Our target is a histidine utilization repressor from Alphaproteobacteria, or possibly one domain of it: MKRSNAPKAPLKWDASDNDGSPLYAGVKQMILDRIQSGEWPPKHRVPSENELVAELGVSKMTANRALRELASEGELVRIQGVGSFVAERKGYSELFEVRNIAEEIDERGHTHQASVVVLAQETAAPDVADALGLPIGAPVFHSLIVHSENGVPVQIEDRFVNPEAAPGYLEQDFTAQTPNAYLTAEAPLSGSEHIVEAAMPQPWECKLLVILRTEPCLLIRRRTWSSKRAVSFARLVYPGNRYRLESRNGKMSDE

Our starting design is a minibinder of 64 residues: MEFKLVKKKNNGKEKVFVEFDTKGNRYLILFSDLTEDTMVAFARRFLDEKEIEEFKKFVKREKS

Folding the sequences together gives this model.
């Protein structure tokens, strides 16, 4: 009959949206979403098993499994007899830094050029919606830029942006500054994700990069977020013979 | 379907784009610095079979 005498702000949860996944996985994802959005910062006490049961209507075993798995994965710290808390942000040691391509080129003493091929306002397709944490069909901004080094194409930057993070995005001159530089100023970034893959280029990528379909590319997918929301999702495509990622740990004698 | 050329100034230089809407989306695609072949190859990302044929005719007419 009653779920509580004075309901707190309800946790967002709808079991009817279960896509066949176990209920504990849904509880895990709900908690992760709040951690990732910054709603629950490091050291924040997450709801107990009993609180999750009361608010979500899941079994105690379901709640316990969700909390236990998040703790084993390093997202929570369980303190016996006290509760579960959002773990301190792990020391993030990036094996390599994916930097602003214009800065990389300039540091080599070479000339950077940018060609803006697309500016668009679109409705978010499923993969873009998922990457940006938006409903399918929500408005997104889209830019596609070819970056060249000494007149030679070295990167396609294919980027989708959350309009709430950067409402003036489509009005910017991205031949004068990179989208990364603009977005950093507009939406203070708290984190990023990089996924590196080998990929064969699509026909349109071959045209823009001036490469053959048989030339492999380095593909970097980059997602960035502020404490409040995802900001952008980009696909960075580089001809494999024109770019490489390097990582150095430790110094030789000059630092 | 309507395609039109629009001008945008970037850092004192004028660039020409093709503007069009399709399926609730609005696009500006670079015109002034791309060949017809490259524009068509790229536009296939956004246009269906009928739309791409109209796009080809437009681009060919405007680049002549």

Let's begin with the site. The target offers a strand running from Ser115 to Thr123, and the binder lays its third strand alongside, with backbone hydrogen bonds from Arg26, Leu28 and Leu30. The binder's first helix covers a neighboring, largely hydrophobic patch that includes the target's Val118, Leu144, Trp204 and Leu208, with Asp158 and Lys207 nearby. The binder's Asn10 and Asn11 reach a target loop at Asp173. Throughout, residues numbered above 100 belong to the target, and the rest to the binder.

Every structure and every change in binding here is a computer prediction, with no measurement behind it. Each variant makes one mutation in the parent sequence, meaning the best design so far, and is compared with it.

## Variant 1: Thr38Gln

Thr38Gln, in the first helix, is predicted to be very harmful. Threonine rests against the target's Lys207, and with glutamine the binder has no reliable placement. The longer side chain may fit poorly against the target's helix. We keep threonine.

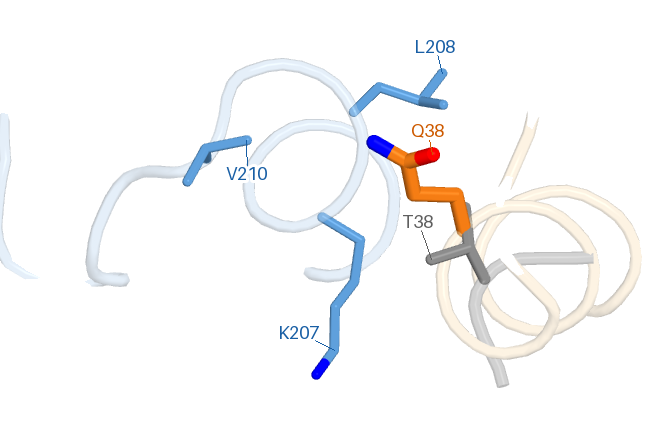
Thr38Gln, with the old side chain in gray, the new one in orange, and the target's Lys207, Leu208 and Val210 in blue. Each close-up shows one of several predicted models, with close polar atoms joined by dashes; a bond that most other predictions lack is treated as absent in the text.

## Variant 2: Phe17Asp

With Phe17Asp, in the second strand, the modelled interaction gets much weaker. Phenylalanine only grazes the target's Val116 and Val117, yet with aspartate the whole arrangement becomes uncertain. A charge may be unwelcome beside those valines, or the ring may support the binder's own fold.

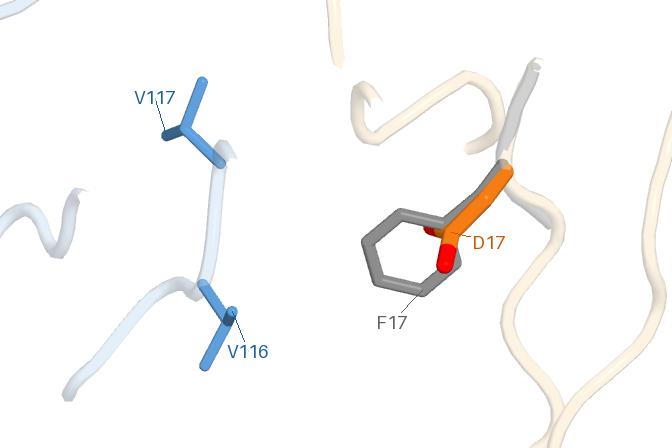
Phe17Asp, laid onto the parent's pose, beside the target's Val116 and Val117.

## Variant 3: Asn25Thr

In the third strand, Asn25Thr is computed to be strongly unfavorable. Asparagine lies against the target's Glu122 and hydrogen bonds to both the backbone and the side chain of Thr123. The variant yields no dependable complex. Threonine is polar too, but it probably lacks the reach to make those bonds.

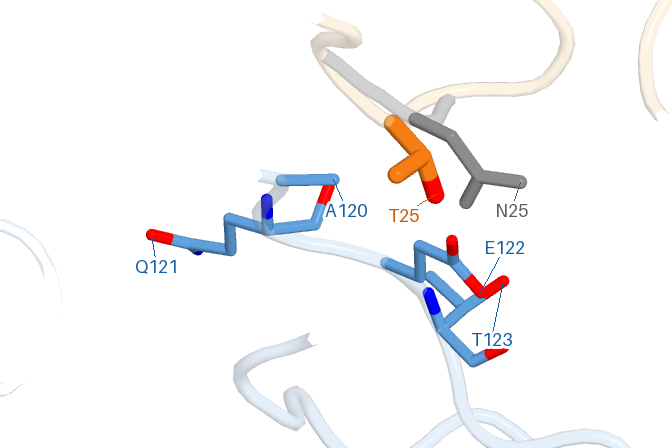
Asn25Thr, superimposed on the parent's pose, with the target's Ala120, Gln121, Glu122 and Thr123.

## Variant 4: Asn10Ile

Now take Asn10Ile, in the first strand: the modelled interaction gets far weaker. Asparagine contacts the target's Asp173, while the isoleucine variant cannot be placed with confidence. Isoleucine branches right next to the backbone, which may be awkward where this strand gives way to a loop.

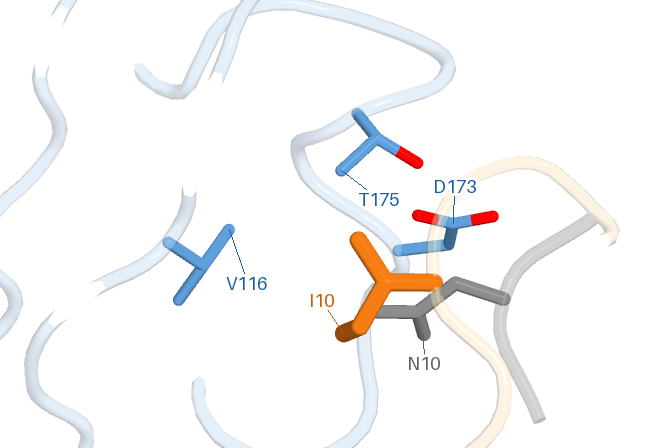
Asn10Ile, laid onto the parent's pose, near the target's Val116, Asp173 and Thr175.

## Variant 5: Tyr27Phe

Tyr27Phe removes a hydroxyl from the third strand and is predicted to be harmful. Tyrosine lies over the target's Ala120 and Glu122. In the variant the binder sits differently, and phenylalanine meets His194 instead. We can infer that the hydroxyl helps favor the original arrangement, perhaps by giving Glu122 a polar neighbor.

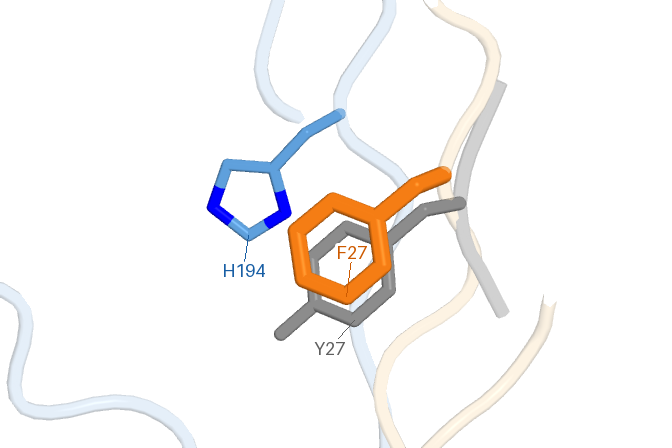
Tyr27Phe, with the old binder laid onto the new pose, beside the target's His194.

## Variant 6: Asn25Leu

Back at position 25, Asn25Leu makes the modelled interaction much weaker. Leucine is close to asparagine in size, but its side chain cannot hydrogen bond to the target's Thr123, and no convincing placement emerges. Taken with the threonine result, this suggests that the position needs both polarity and reach.

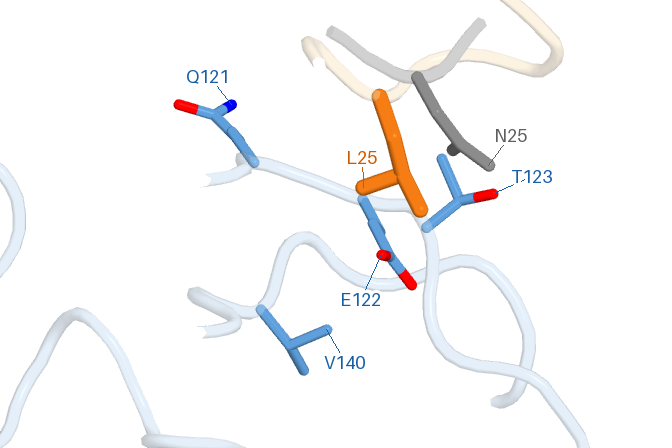
Asn25Leu, superimposed on the parent's pose, with the target's Gln121, Glu122, Thr123 and Val140.

## Variant 7: Phe17Trp

Phe17Trp enlarges the ring and is computed to be unfavorable. Tryptophan presses against the target's Val116, where phenylalanine only brushes Val116 and Val117. That closer contact does not explain the loss, which is smaller than with aspartate.

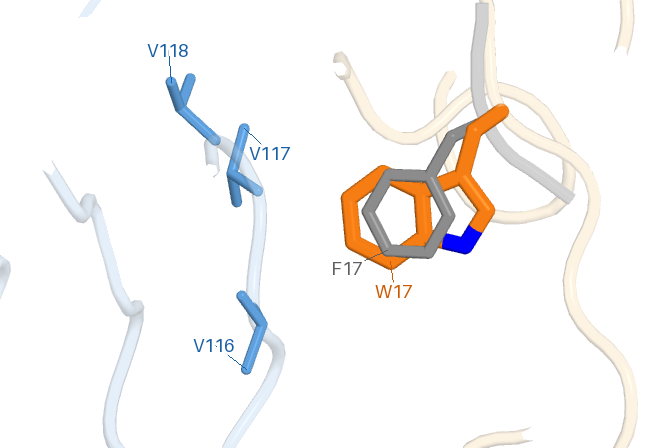
Phe17Trp beside the target's Val116, Val117 and Val118.

## Variant 8: Phe17Ser

At the same position, Phe17Ser is predicted to be very harmful. Without the ring near the target's valines, the binder's position is again unresolved. Serine is neutral, so charge alone cannot account for the pattern. All three substitutions point toward a hydrophobic group of about phenylalanine's size.

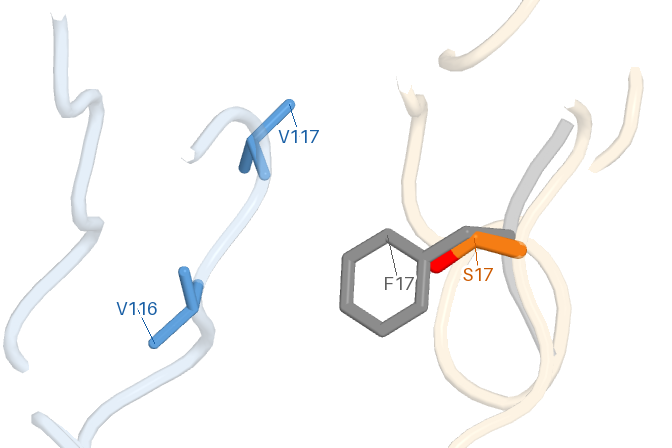
Phe17Ser next to the target's Val116 and Val117.

## Variant 9: Leu28Val

Leu28Val, in the third strand, is computed to be highly unfavorable. Leucine both pairs with the backbone of the target's Leu119 and leans against that residue. With valine we get no trustworthy complex. Valine generally suits strands, so the cause may be its shorter reach. The starting design is still our parent sequence.

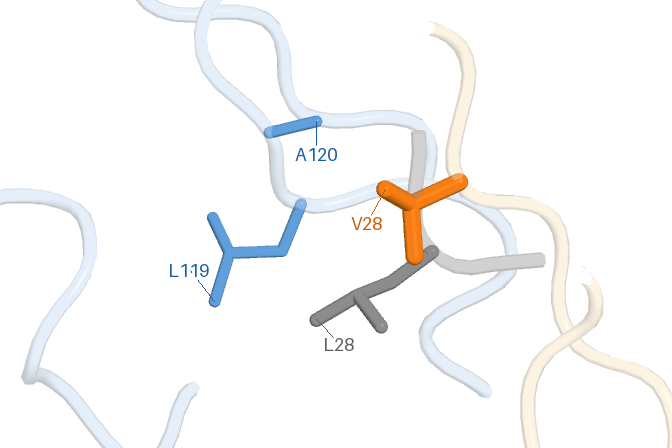
Leu28Val with the target's Leu119 and Ala120.

## Variant 10: Phe42His

With Phe42His, in the first helix, the modelled interaction gets much stronger. Phenylalanine sits among the target's Val117, Val118, Leu144, Trp204 and Leu208. Histidine keeps all of these except Leu208, which the binder's Thr38 now touches. The smaller ring may let the helix settle more comfortably, although the contacts only partly explain so large a change. His42 joins the parent sequence.

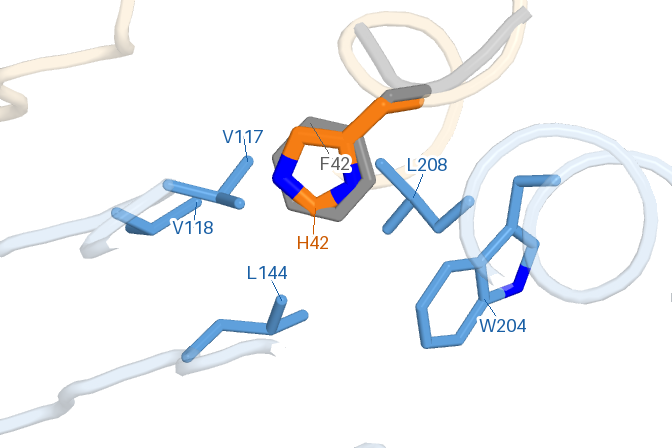
Phe42His among the target's Val117, Val118, Leu144, Trp204 and Leu208.

## Variant 11: Asn10Met

Asn10Met is predicted to be helpful. In the current parent sequence, asparagine touches the target's Thr175. Methionine keeps that contact and also reaches Val116 and Asp173, though the binder's Asn11 loses a backbone hydrogen bond to Thr175. A flexible, unbranched chain may bridge the target's strand and loop in a way isoleucine cannot, but remember that isoleucine was tried without His42. We carry Met10 forward.

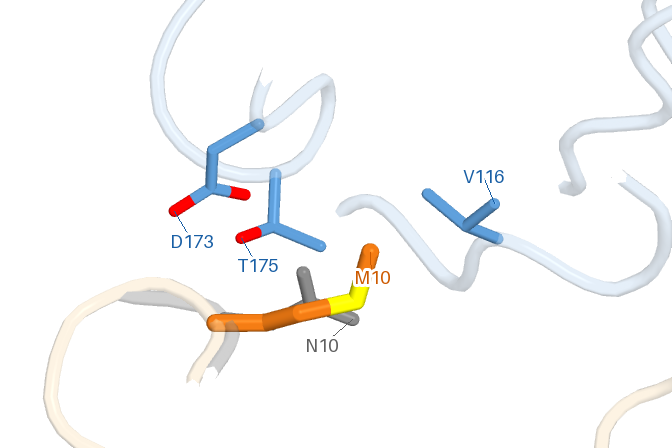
Asn10Met with the target's Val116, Asp173 and Thr175.

## Variant 12: Arg26His

Arg26His, in the third strand, leaves the modelled interaction about the same. Both residues hydrogen bond to the target's Gln121 backbone to backbone, which probably explains why the side chain matters little. Arginine stays.

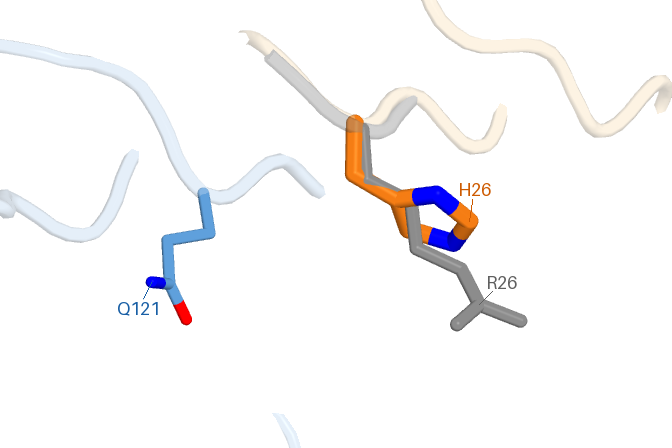
Arg26His opposite the target's Gln121.

## Variant 13: Lys9Gln

Lys9Gln takes a positive charge off the first strand and is predicted to be harmless, with no real gain. Either residue only skims the target's Asp173, so that charge appears to contribute little. Elsewhere, the binder's Ala41 loses contact with Lys207 at no evident cost. We retain lysine.

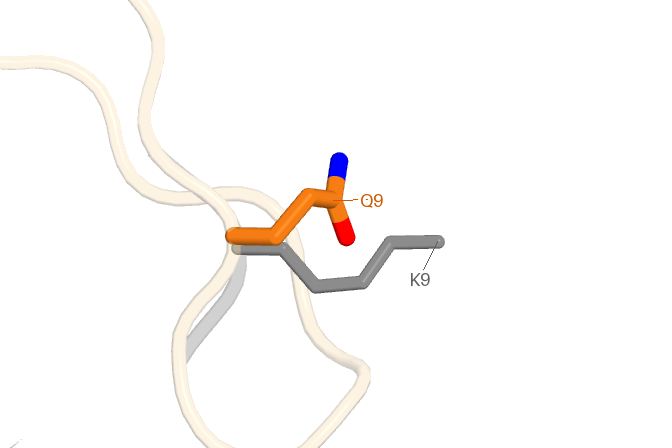
Lys9Gln, with no target residue close enough to be drawn.

## Variant 14: Phe46Met

In the first helix, Phe46Met is computed to be roughly neutral. Phenylalanine touches the target's Val118 and His142, and methionine keeps only Val118. Covering that valine with something hydrophobic may be enough. The parent sequence is unchanged.

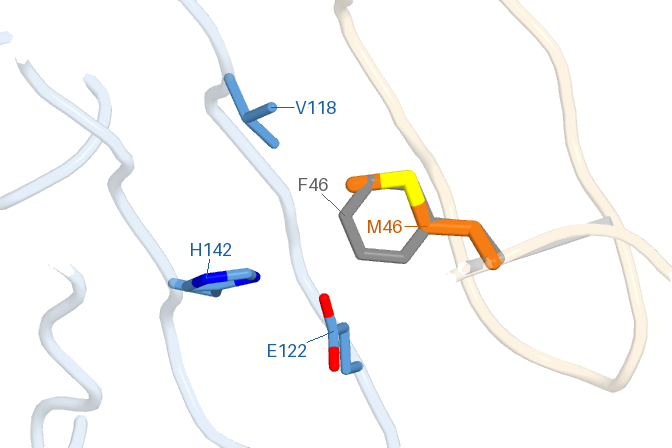
Phe46Met near the target's Val118, Glu122 and His142.

## Variant 15: Asn11Thr

With Asn11Thr, in the loop after the first strand, the modelled interaction gets weaker. Threonine preserves the backbone hydrogen bond to the target's Asp173 and adds a hydrogen bond to Thr175, so the contacts do not explain the result. Perhaps the loop needs a backbone shape that asparagine adopts more easily. We keep asparagine.

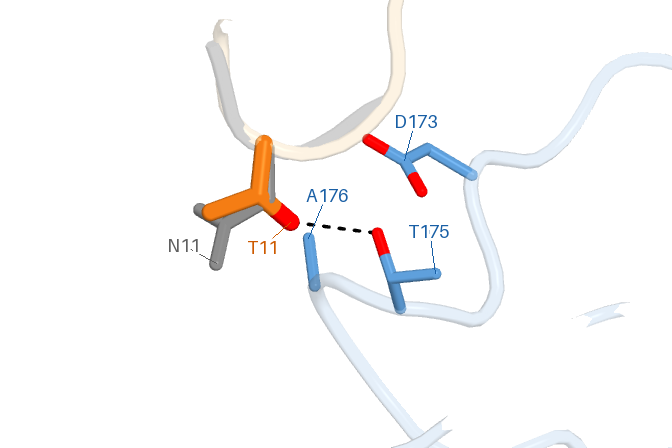
Asn11Thr beside the target's Asp173, Thr175 and Ala176.

## Variant 16: Arg26Lys

Arg26Lys is predicted to make little difference. The backbone pairing with the target's Gln121 persists, as it does with histidine, again suggesting that this position works through its main chain. Arginine remains.

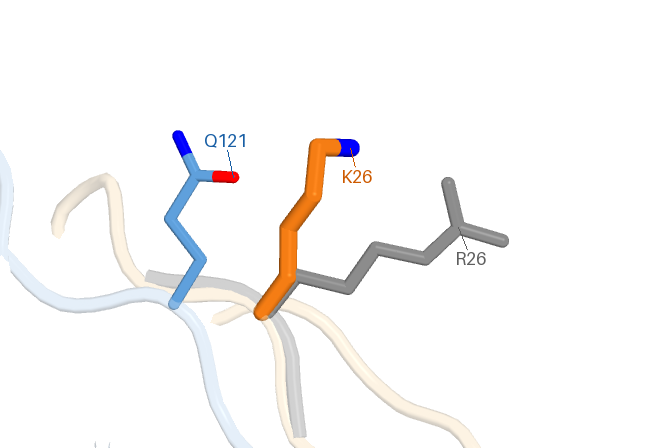
Arg26Lys across from the target's Gln121.

## Variant 17: Leu28Phe

Leu28Phe is computed to be about neutral. Like leucine, phenylalanine pairs with the backbone of the target's Leu119 and rests against it. Compared with valine, tried in an earlier parent sequence, both reach farther, which may be what this contact needs. We keep leucine.

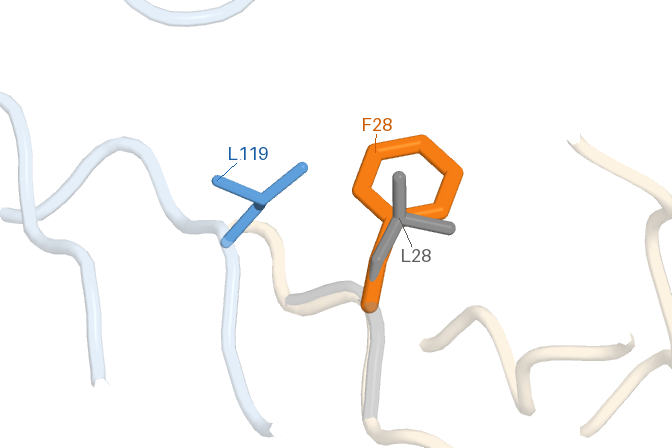
Leu28Phe against the target's Leu119.

## What this target wants

The best design carries Phe42His and Asn10Met, and is predicted to bind much more strongly than the start: MEFKLVKKKMNGKEKVFVEFDTKGNRYLILFSDLTEDTMVAHARRFLDEKEIEEFKKFVKREKS

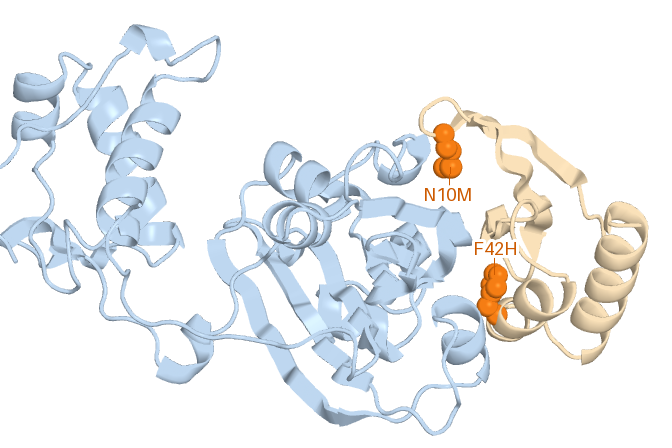
The final complex, with the target in pale blue, the binder in pale orange, and the side chains changed by Asn10Met and Phe42His as orange spheres.

The predictions favor a binder that pairs strand to strand, with the backbone of positions 26, 28 and 30 bonded to the target's Gln121, Leu119 and Val117. Along that strand they favor asparagine at 25 for Thr123, tyrosine at 27, which hydrogen bonds to Glu122 in the final complex, and leucine or phenylalanine at 28. Position 26 accepts arginine, lysine or histidine.

On the helix, they favor a compact threonine at 38 against the target's Lys207 and Leu208, histidine at 42, which ends up against Val117 and Trp204, and phenylalanine or methionine at 46 over Val118. The binder's Ala41 touches Trp204 and Lys207, and its Arg45 forms a salt bridge with Asp158, though no variant tests either. Near the target's Val116 and the Asp173 loop, the preferences are methionine at 10, asparagine at 11 and phenylalanine at 17.

The predictions steer us away from side chains that branch beside the backbone at 10, 11, 25 and 28, from leucine at 25 and glutamine at 38, and from removing the hydroxyl at 27. They also disfavor a small polar residue or a larger ring at 17, even though the phenylalanine there hardly meets the target.